The binder covers a patch of the Immunity MXAN-0049 protein domain-containing protein from Cystobacter ferrugineus where a helical stretch, neighboring strands and surrounding loops meet. This surface mixes charged side chains with aromatic and aliphatic ones. The binder is a 119-residue nanobody (VHH) that meets it mainly through CDR3. The structures and binding effects described here may be plausible, but all are predicted and none is measured.

Target sequence: MARYFELMDDRQSTSRWHLGVPVDEQGQEIDPWQFKHGRWIDLEGVPRFPLDVRGDPLDYCWAAFSIPVVHERVVQLFERMDVRDVQFIPVRIEGNEEPCFILNALRIIQCIDDARCRRVEYWKPEDDRPDKLGQYRVVSGLRIDLAKVGDARVFRPWGWRVALIVSEDLKQAMDAEGITGTRFVEV

Starting nanobody sequence: EVQLVESGGGVVQPGGSLRLSCAASGSISSDYYMAWYRQAPGKQRELVALIKSDGSIKSADSVKGRFTISRVNAKDTVYLQMNSLRPEDTALYYCYMRQIVKYSILWYWGQGTLVTVSS

Folding the sequences together gives this model.
Amino acid sequence: MARYFELMDDRQSTSRWHLGVPVDEQGQEIDPWQFKHGRWIDLEGVPRFPLDVRGDPLDYCWAAFSIPVVHERVVQLFERMDVRDVQFIPVRIEGNEEPCFILNALRIIQCIDDARCRRVEYWKPEDDRPDKLGQYRVVSGLRIDLAKVGDARVFRPWGWRVALIVSEDLKQAMDAEGITGTRFVEV
Amino acid sequence: EVQLVESGGGVVQPGGSLRLSCAASGSISSDYYMAWYRQAPGKQRELVALIKSDGSIKSADSVKGRFTISRVNAKDTVYLQMNSLRPEDTALYYCYMRQIVKYSILWYWGQGTLVTVSS
Repeated sequence: MARYFELMDDRQSTSRWHLGVPVDEQGQEIDPWQFKHGRWIDLEGVPRFPLDVRGDPLDYCWAAFSIPVVHERVVQLFERMDVRDVQFIPVRIEGNEEPCFILNALRIIQCIDDARCRRVEYWKPEDDRPDKLGQYRVVSGLRIDLAKVGDARVFRPWGWRVALIVSEDLKQAMDAEGITGTRFVEV
Repeated sequence: EVQLVESGGGVVQPGGSLRLSCAASGSISSDYYMAWYRQAPGKQRELVALIKSDGSIKSADSVKGRFTISRVNAKDTVYLQMNSLRPEDTALYYCYMRQIVKYSILWYWGQGTLVTVSS
């Protein structure tokens, strides 16, 4: 069976840059949560990321709110492998001329294997969040049920959309290409 | 949605020539490029040549001087003229298109056309 990995950003480099909350062309903050809904987004204008901390650029990084921002090298890799179910949205990063993009995963899969996770908690009615009922409030030691993911290459778990999951072949391709800034944890 | 249709593949002897064509149809923006990639058995898909909407061209070193990508009369059709063909050029040749719309990269692959160079 194919293996899967949660894709996170590398936290060990102390010289890396840190991107802030994206703004529109008028300087108004853009809703940072829209990039976790598994839906195609039609923005007006090109999002702009402030550089909260100067440092070495990364090919893959989390901006504020864990928004995945990628360099053109990542986009080209996905294209060569014909990785579908993603939208790449052009962005500008303060002081950076290289082409960069938000990676918007378009697929949500109900795949969390509660029994294998270290800990799960659900939103309860007494939490007064009816929009969240049935979803996860906490997931640690994330594990997924491989029978539910099929041949998916990139997706977010239903009910725990802060996680971005990639297939092993995609992880291996990113490693072989030398994509900087990634951190993978098997799920 | 864009569709790409390749044609012109076939069997040819070493030193021969073939001309591939790829027609793009559908909703095509003014900001795009088209390319030919190839994939030989057991190998990864590799870029052969590309042409941007402004006419600029890039080719792989392995085909420079032998293969020429072109576009005719501002059509959404590109050609790959392949001269001095060698057995190592045997591959499935794919048309590729990337377009950039206001908010997204969209990319498209054709089904491929087979080129076989053998005596």

Numbering is sequential along each chain and follows no antibody scheme. Each trial makes one or more replacements in the binder and is compared with the reference, meaning the best design up to that point. The starting nanobody is the first reference.

## Trial 1: W107I

W107I, in CDR3, is strongly disfavored by the calculation. In the reference, Trp107 rests against target Glu79, Arg84 and Phe88 and hydrogen bonds to Asp82, while its backbone bonds to Arg84. The variant has no reliably modelled binding position. Isoleucine is hydrophobic but has neither the broad ring nor the side-chain hydrogen bond donor of tryptophan, and either loss could matter.

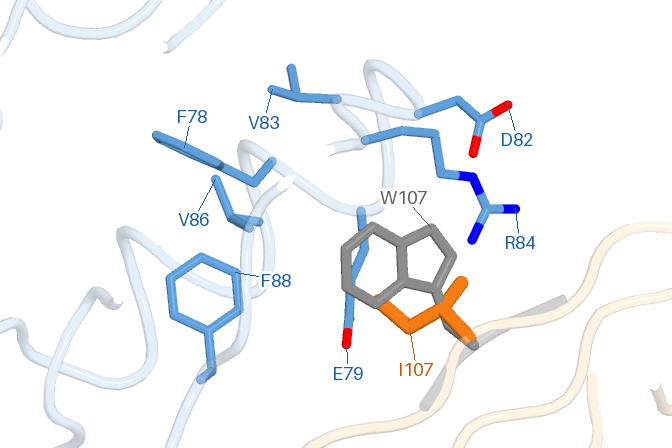
W107I laid onto the reference pose near target Glu79, Asp82, Arg84 and Phe88, with the old side chain gray, the new one orange and target residues blue. The close-ups each come from a single predicted structure, whose polar contacts are dashed; the text counts only contacts that most of the models share.

## Trial 2: R98T

The calculation also strongly disfavors R98T. Arg98, in CDR3, forms salt bridges with Glu72 and Glu79 on the target's helical stretch. With the short, neutral threonine in its place, the binder cannot be positioned with confidence. The likely reason is that these acidic side chains need a positive partner long enough to reach them.

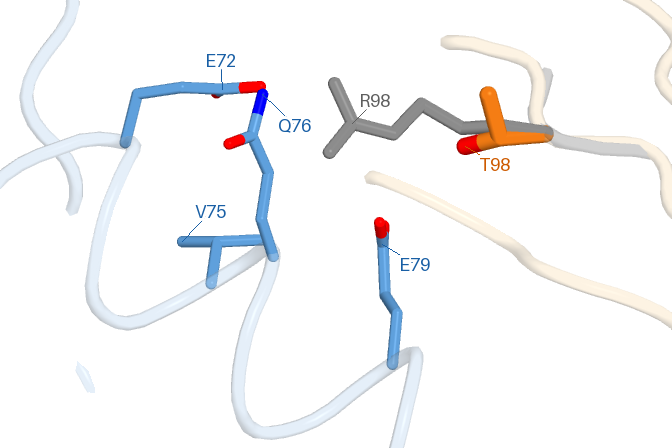
R98T laid onto the reference pose, with target Glu72, Val75, Gln76 and Glu79.

## Trial 3: Y96R

Replacing the CDR3 tyrosine at 96 with arginine, Y96R, is heavily disfavored by the calculation. Tyr96 lies against target Glu79 and hydrogen bonds to it, whereas the variant yields no dependable complex. Arginine might seem a natural partner for glutamate, but binder Arg98 already pairs with this one. Losing the aromatic ring, or crowding positive charges together, may outweigh any added attraction.

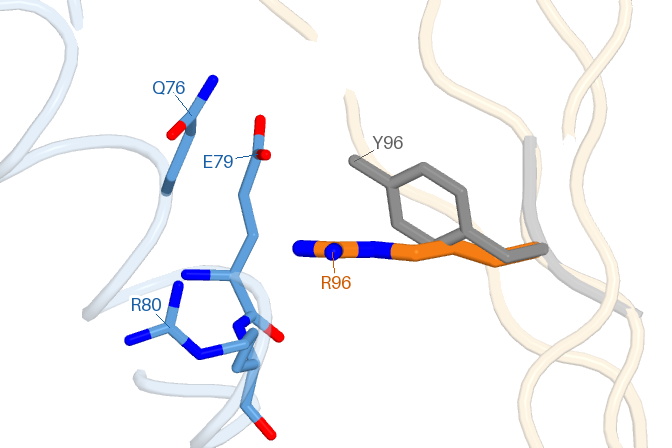
Y96R laid onto the reference pose, beside target Gln76, Glu79 and Arg80.

## Trial 4: Y103F, S104R, W107Y

Together, the CDR3 replacements Y103F, S104R and W107Y are strongly disfavored by the calculation. In the reference, Tyr103 leans on target Leu43 and Glu44, Ser104 touches Trp40 and hydrogen bonds to Gln87, and Trp107 lies against Glu79, Arg84 and Phe88. The variant's placement is uncertain. A bulky arginine at 104 or a smaller ring at 107 could be responsible, but the effects cannot be separated.

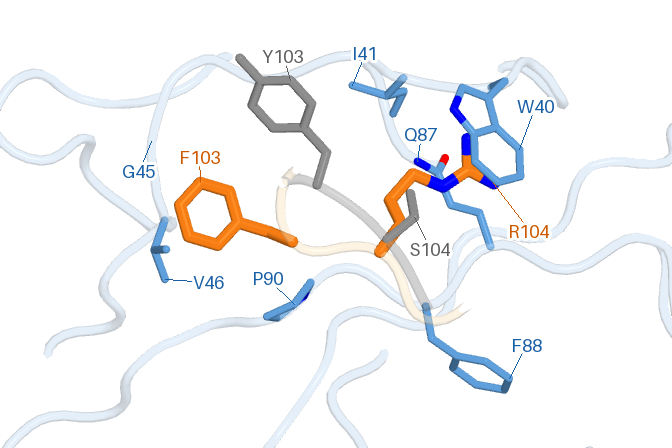
Y103F and S104R laid onto the reference pose, with target Trp40, Gly45, Val46 and Gln87.

## Trial 5: R98W, S104N, I105D

The combination of R98W, S104N and I105D is sharply disfavored by the calculation, and no trustworthy complex emerges. It removes the charge of Arg98 and enlarges Ser104. It also puts an acid in place of Ile105, a CDR3 residue that nestles against target Phe88 and Phe101 and makes a backbone-to-backbone hydrogen bond with Phe88. Burying a carboxylate against those rings is probably costly, though any of these replacements may contribute.

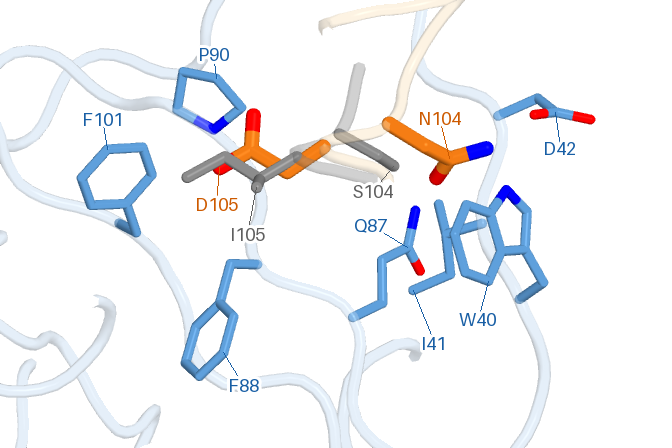
I105D and S104N laid onto the reference pose, near target Trp40, Gln87, Phe88 and Phe101.

## Trial 6: I100W

I100W is favored by the calculation, and this variant becomes the reference. Ile100, in CDR3, has no persistent contact with the target, and the larger Trp100 only grazes target Pro90. So light a touch does not explain the gain well. The tryptophan may instead influence how the loop sits, since binder Tyr103 now rests on target Gly45 and Val46.

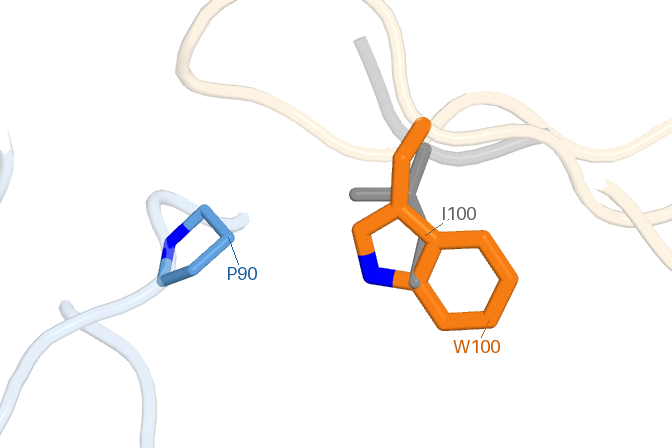
Close-up of I100W with target Pro90.

## Trial 7: R98T, Y103F, I105Q

The calculation strongly disfavors R98T combined with Y103F and I105Q, leaving the binding position unresolved. The reference has Arg98 paired with target Glu72 and Glu79, Tyr103 on Gly45 and Val46, and Ile105 against Phe88 and Phe101. R98T was already very damaging alone, so this trial says little about removing the hydroxyl at 103 or placing a polar amide at 105.

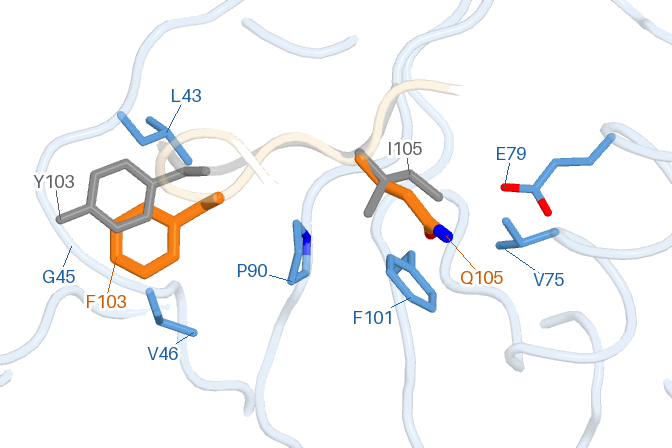
Y103F and I105Q laid onto the reference pose, with target Gly45, Val46, Pro90 and Phe101.

## Trial 8: S104D

On its own, S104D is heavily disfavored by the calculation. Ser104 sits against target Trp40 and hydrogen bonds to Gln87, but the aspartate variant has no credible modelled fit. Aspartate is charged, costly to shield from water and unable to donate a hydrogen bond as a hydroxyl does. The site probably suits a small, neutral polar group better.

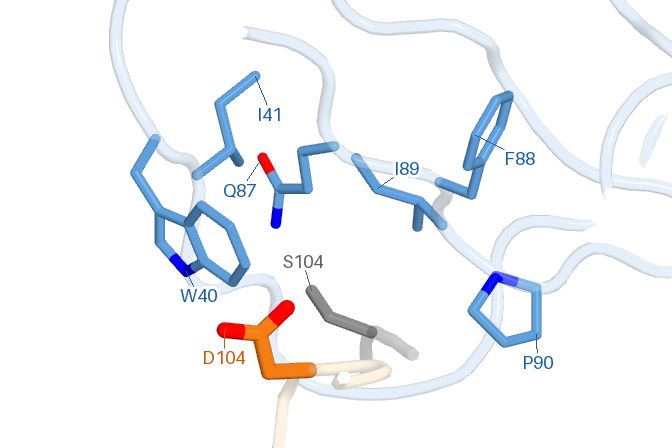
S104D laid onto the reference pose, among target Trp40, Gln87, Phe88 and Pro90.

## Trial 9: Y103H

Y103H is neither favored nor disfavored by the calculation, so the reference keeps its tyrosine. Like Tyr103, the histidine lies against target Gly45 and Val46, and it adds a hydrogen bond to the backbone of Leu43. That bond brings no evident net gain, perhaps because it merely replaces one with water. The position appears to tolerate a smaller, more polar ring.

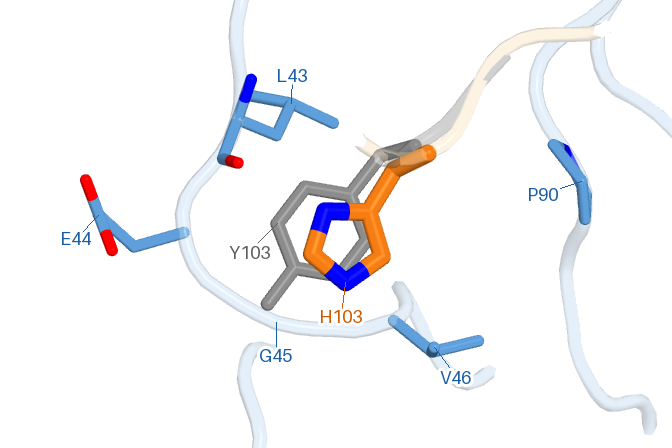
Close-up of Y103H with target Leu43, Glu44, Gly45 and Val46.

## Trial 10: I105M

The replacement I105M is strongly disfavored by the calculation. Ile105 fits against target Phe88 and Phe101 while its backbone pairs with that of Phe88, and with methionine no arrangement is predicted with confidence. Hydrophobicity alone is evidently insufficient. Isoleucine's compact, beta-branched shape may both fill the site and support an extended backbone better than a long, flexible side chain does.

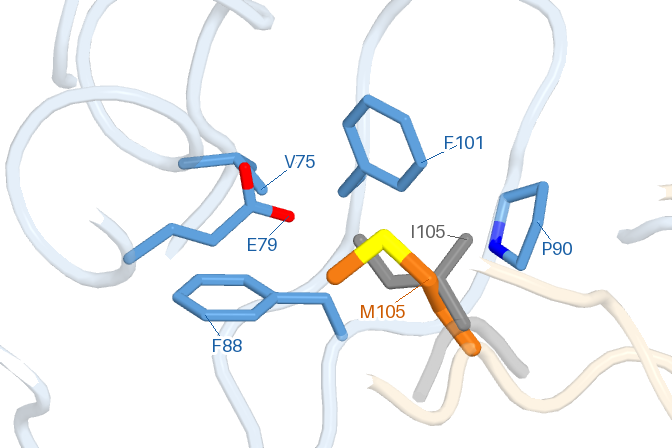
Close-up of I105M with target Val75, Phe88, Pro90 and Phe101.

## Trial 11: S53N, I105L, L106E

S53N in CDR2, made with I105L and L106E in CDR3, is disfavored by the calculation. Position 53 has no lasting target contact as either serine or asparagine. Leu105 retains the backbone bond and packing with target Phe88 but loses Phe101. Glu106 gives up the contact that Leu106 makes with target Trp40. The lost nonpolar packing plausibly explains the decline, although the share of each replacement is unknown.

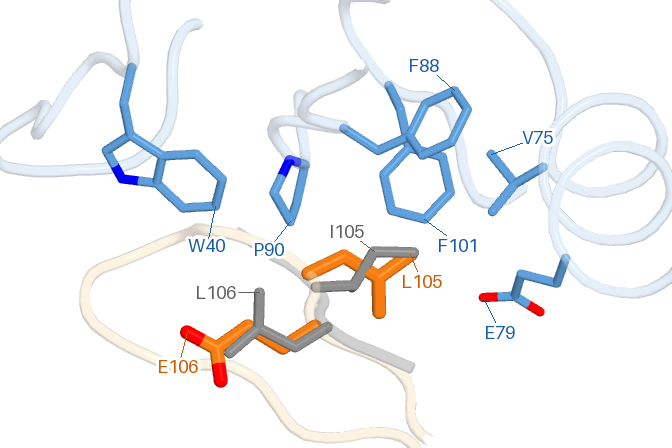
Close-up of I105L and L106E with target Trp40, Phe88 and Phe101.

## Trial 12: Y33K

The calculation favors Y33K, which joins I100W in the new reference. Tyr33, in CDR1, makes no consistent contact with the target, whereas Lys33 forms a salt bridge with target Glu72. A long, positively charged side chain suits this acidic part of the helix. The gain probably comes from adding an interaction at a position that had no contact to lose.

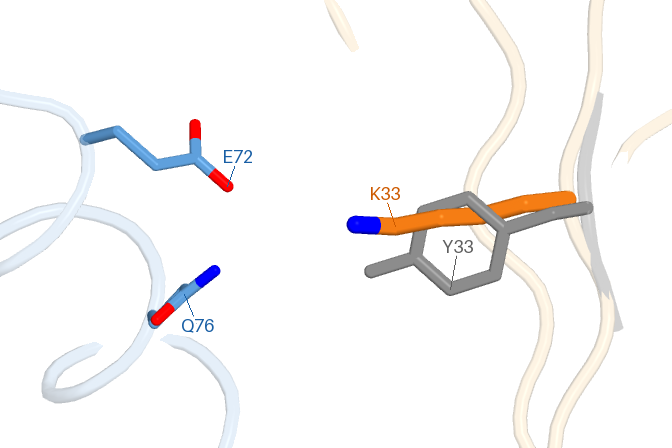
Close-up of Y33K with target Glu72 and Gln76.

## Trial 13: R98G

R98G is sharply disfavored by the calculation. Glycine removes the side chain that bridges target Glu72 and Glu79, and the modelled complex becomes unreliable. It may also loosen CDR3. The result agrees with R98T and suggests that binder Lys33, although it also reaches Glu72, cannot stand in for Arg98.

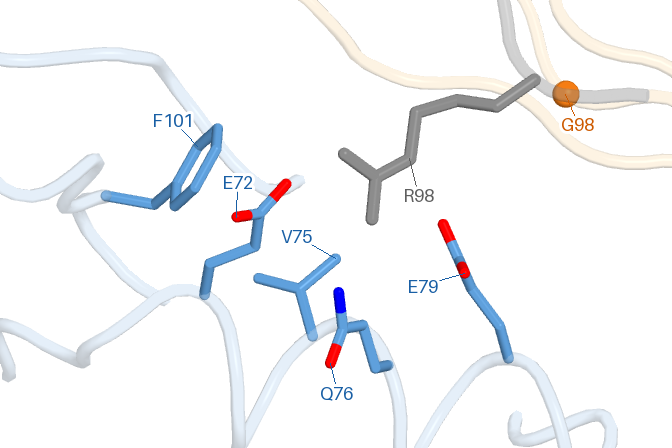
Close-up of R98G with target Glu72, Val75, Gln76 and Glu79.

## Trial 14: W107V

With W107V, the design is strongly disfavored by the calculation and has no well-defined position on the target. Valine is too small to reproduce the packing of Trp107 against target Glu79, Arg84 and Phe88, and its side chain cannot hydrogen bond to Asp82. As with isoleucine, a branched aliphatic group seems a poor substitute for the indole.

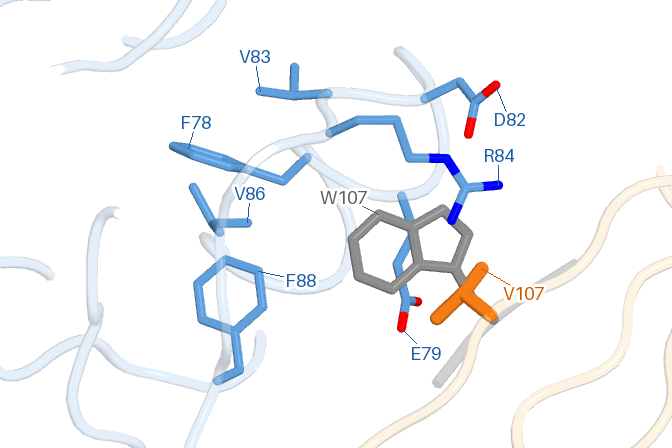
W107V laid onto the reference pose, near target Glu79, Asp82, Arg84 and Phe88.

## Trial 15: Y96W, Y103N, S104T

Y96W, Y103N and S104T are jointly favored by the calculation, and all are carried into the reference. Trp96 still lies against target Glu79 but lacks the tyrosine's hydrogen bond. Tyr103, which by this stage rests on target Leu43, gives way to an asparagine that touches Val46 and hydrogen bonds to the Gly45 backbone.

Ser104 packs against target Trp40 and Gln87 in the outgoing reference. Thr104 keeps the Trp40 contact and hydrogen bonds to Gln87 and the backbone of Phe88. Small, neutral polar groups seem well matched to this exposed target backbone, but no single replacement can be given the credit.

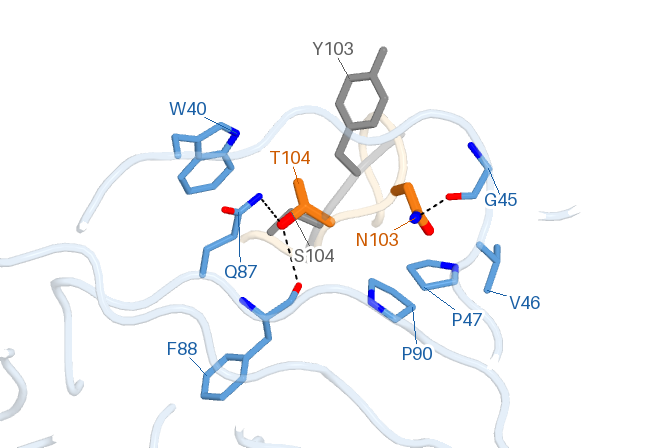
Close-up of Y103N and S104T with target Trp40, Gly45, Val46, Gln87 and Phe88.

## Trial 16: I105V

The calculation disfavors I105V. Val105 preserves the backbone bond to target Phe88 and still touches Phe88 and Phe101, so the contact partners alone do not explain the result. Valine shares isoleucine's beta branch but is one carbon shorter and probably fills the space less completely. Together with the methionine result, this points to a site sensitive to both size and shape.

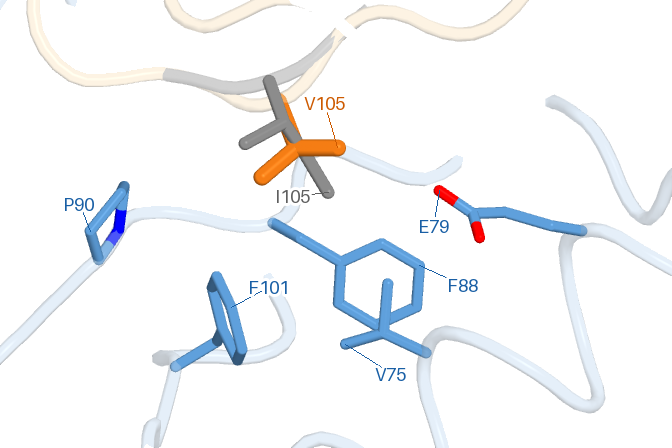
Close-up of I105V with target Val75, Phe88, Pro90 and Phe101.

## Trial 17: I105R, L106M, W107F

Changing adjacent CDR3 residues with I105R, L106M and W107F is heavily disfavored by the calculation, and no convincing complex results. Arginine brings charge to where Ile105 meets target Phe88 and Phe101, methionine replaces the leucine on Trp40, and phenylalanine lacks the donor that Trp107 offers Asp82. The replacements at 105 and 107 are likely suspects given the earlier trials, but neither is isolated.

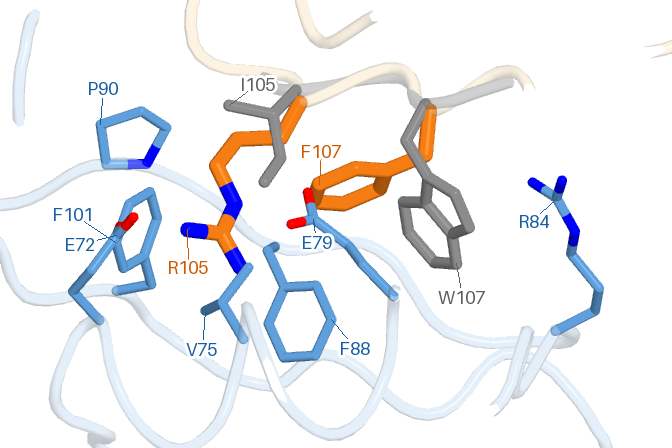
W107F and I105R laid onto the reference pose, with target Glu79, Arg84, Phe88 and Phe101.

## The final design

The best design overall is the reference from trial 15, carrying Y33K, Y96W, I100W, Y103N and S104T. The calculation strongly favors it over the starting nanobody, and its interface is predicted with confidence.

Final sequence: EVQLVESGGGVVQPGGSLRLSCAASGSISSDYKMAWYRQAPGKQRELVALIKSDGSIKSADSVKGRFTISRVNAKDTVYLQMNSLRPEDTALYYCWMRQWVKNTILWYWGQGTLVTVSS

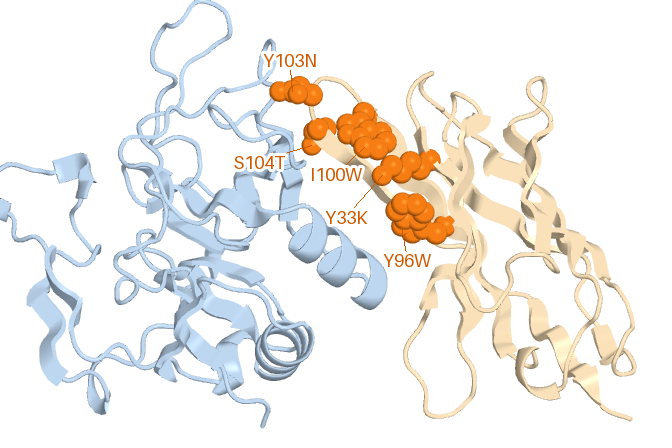
The whole final complex, with the target pale blue, the binder pale orange and side chains that differ from the start as orange spheres.

## What the target wants from a binder

The predictions favor keeping Arg98, Ile105 and Trp107 as the binder's core contacts. Arg98 supplies a long, positive side chain for target Glu72 and Glu79, supplemented by Lys33 at Glu72. Ile105 provides a closely fitting hydrophobic group for target Phe88 and Phe101, along with backbone pairing to Phe88. Trp107 offers a broad ring to target Glu79, Arg84 and Phe88 and a hydrogen bond to Asp82.

Around this core, the predictions favor an aromatic residue at binder position 96, a small neutral hydroxyl at 104 and, less certainly, leucine at 106 against target Trp40. Position 103 is more permissive, accepting tyrosine, histidine or, in combination, asparagine. Tryptophan is favored at 100 despite having no steady contact in the final model. Framework residues complete the modelled interface, with Tyr37 against target Arg80 and Trp109 against Glu79 and Asp82, though neither is tested.

The predictions argue against removing the arginine at 98, shrinking the side chain at 107, and placing arginine at 96 or aspartate at 104. They also discourage changing Ile105, where even the similarly hydrophobic valine and methionine are disfavored.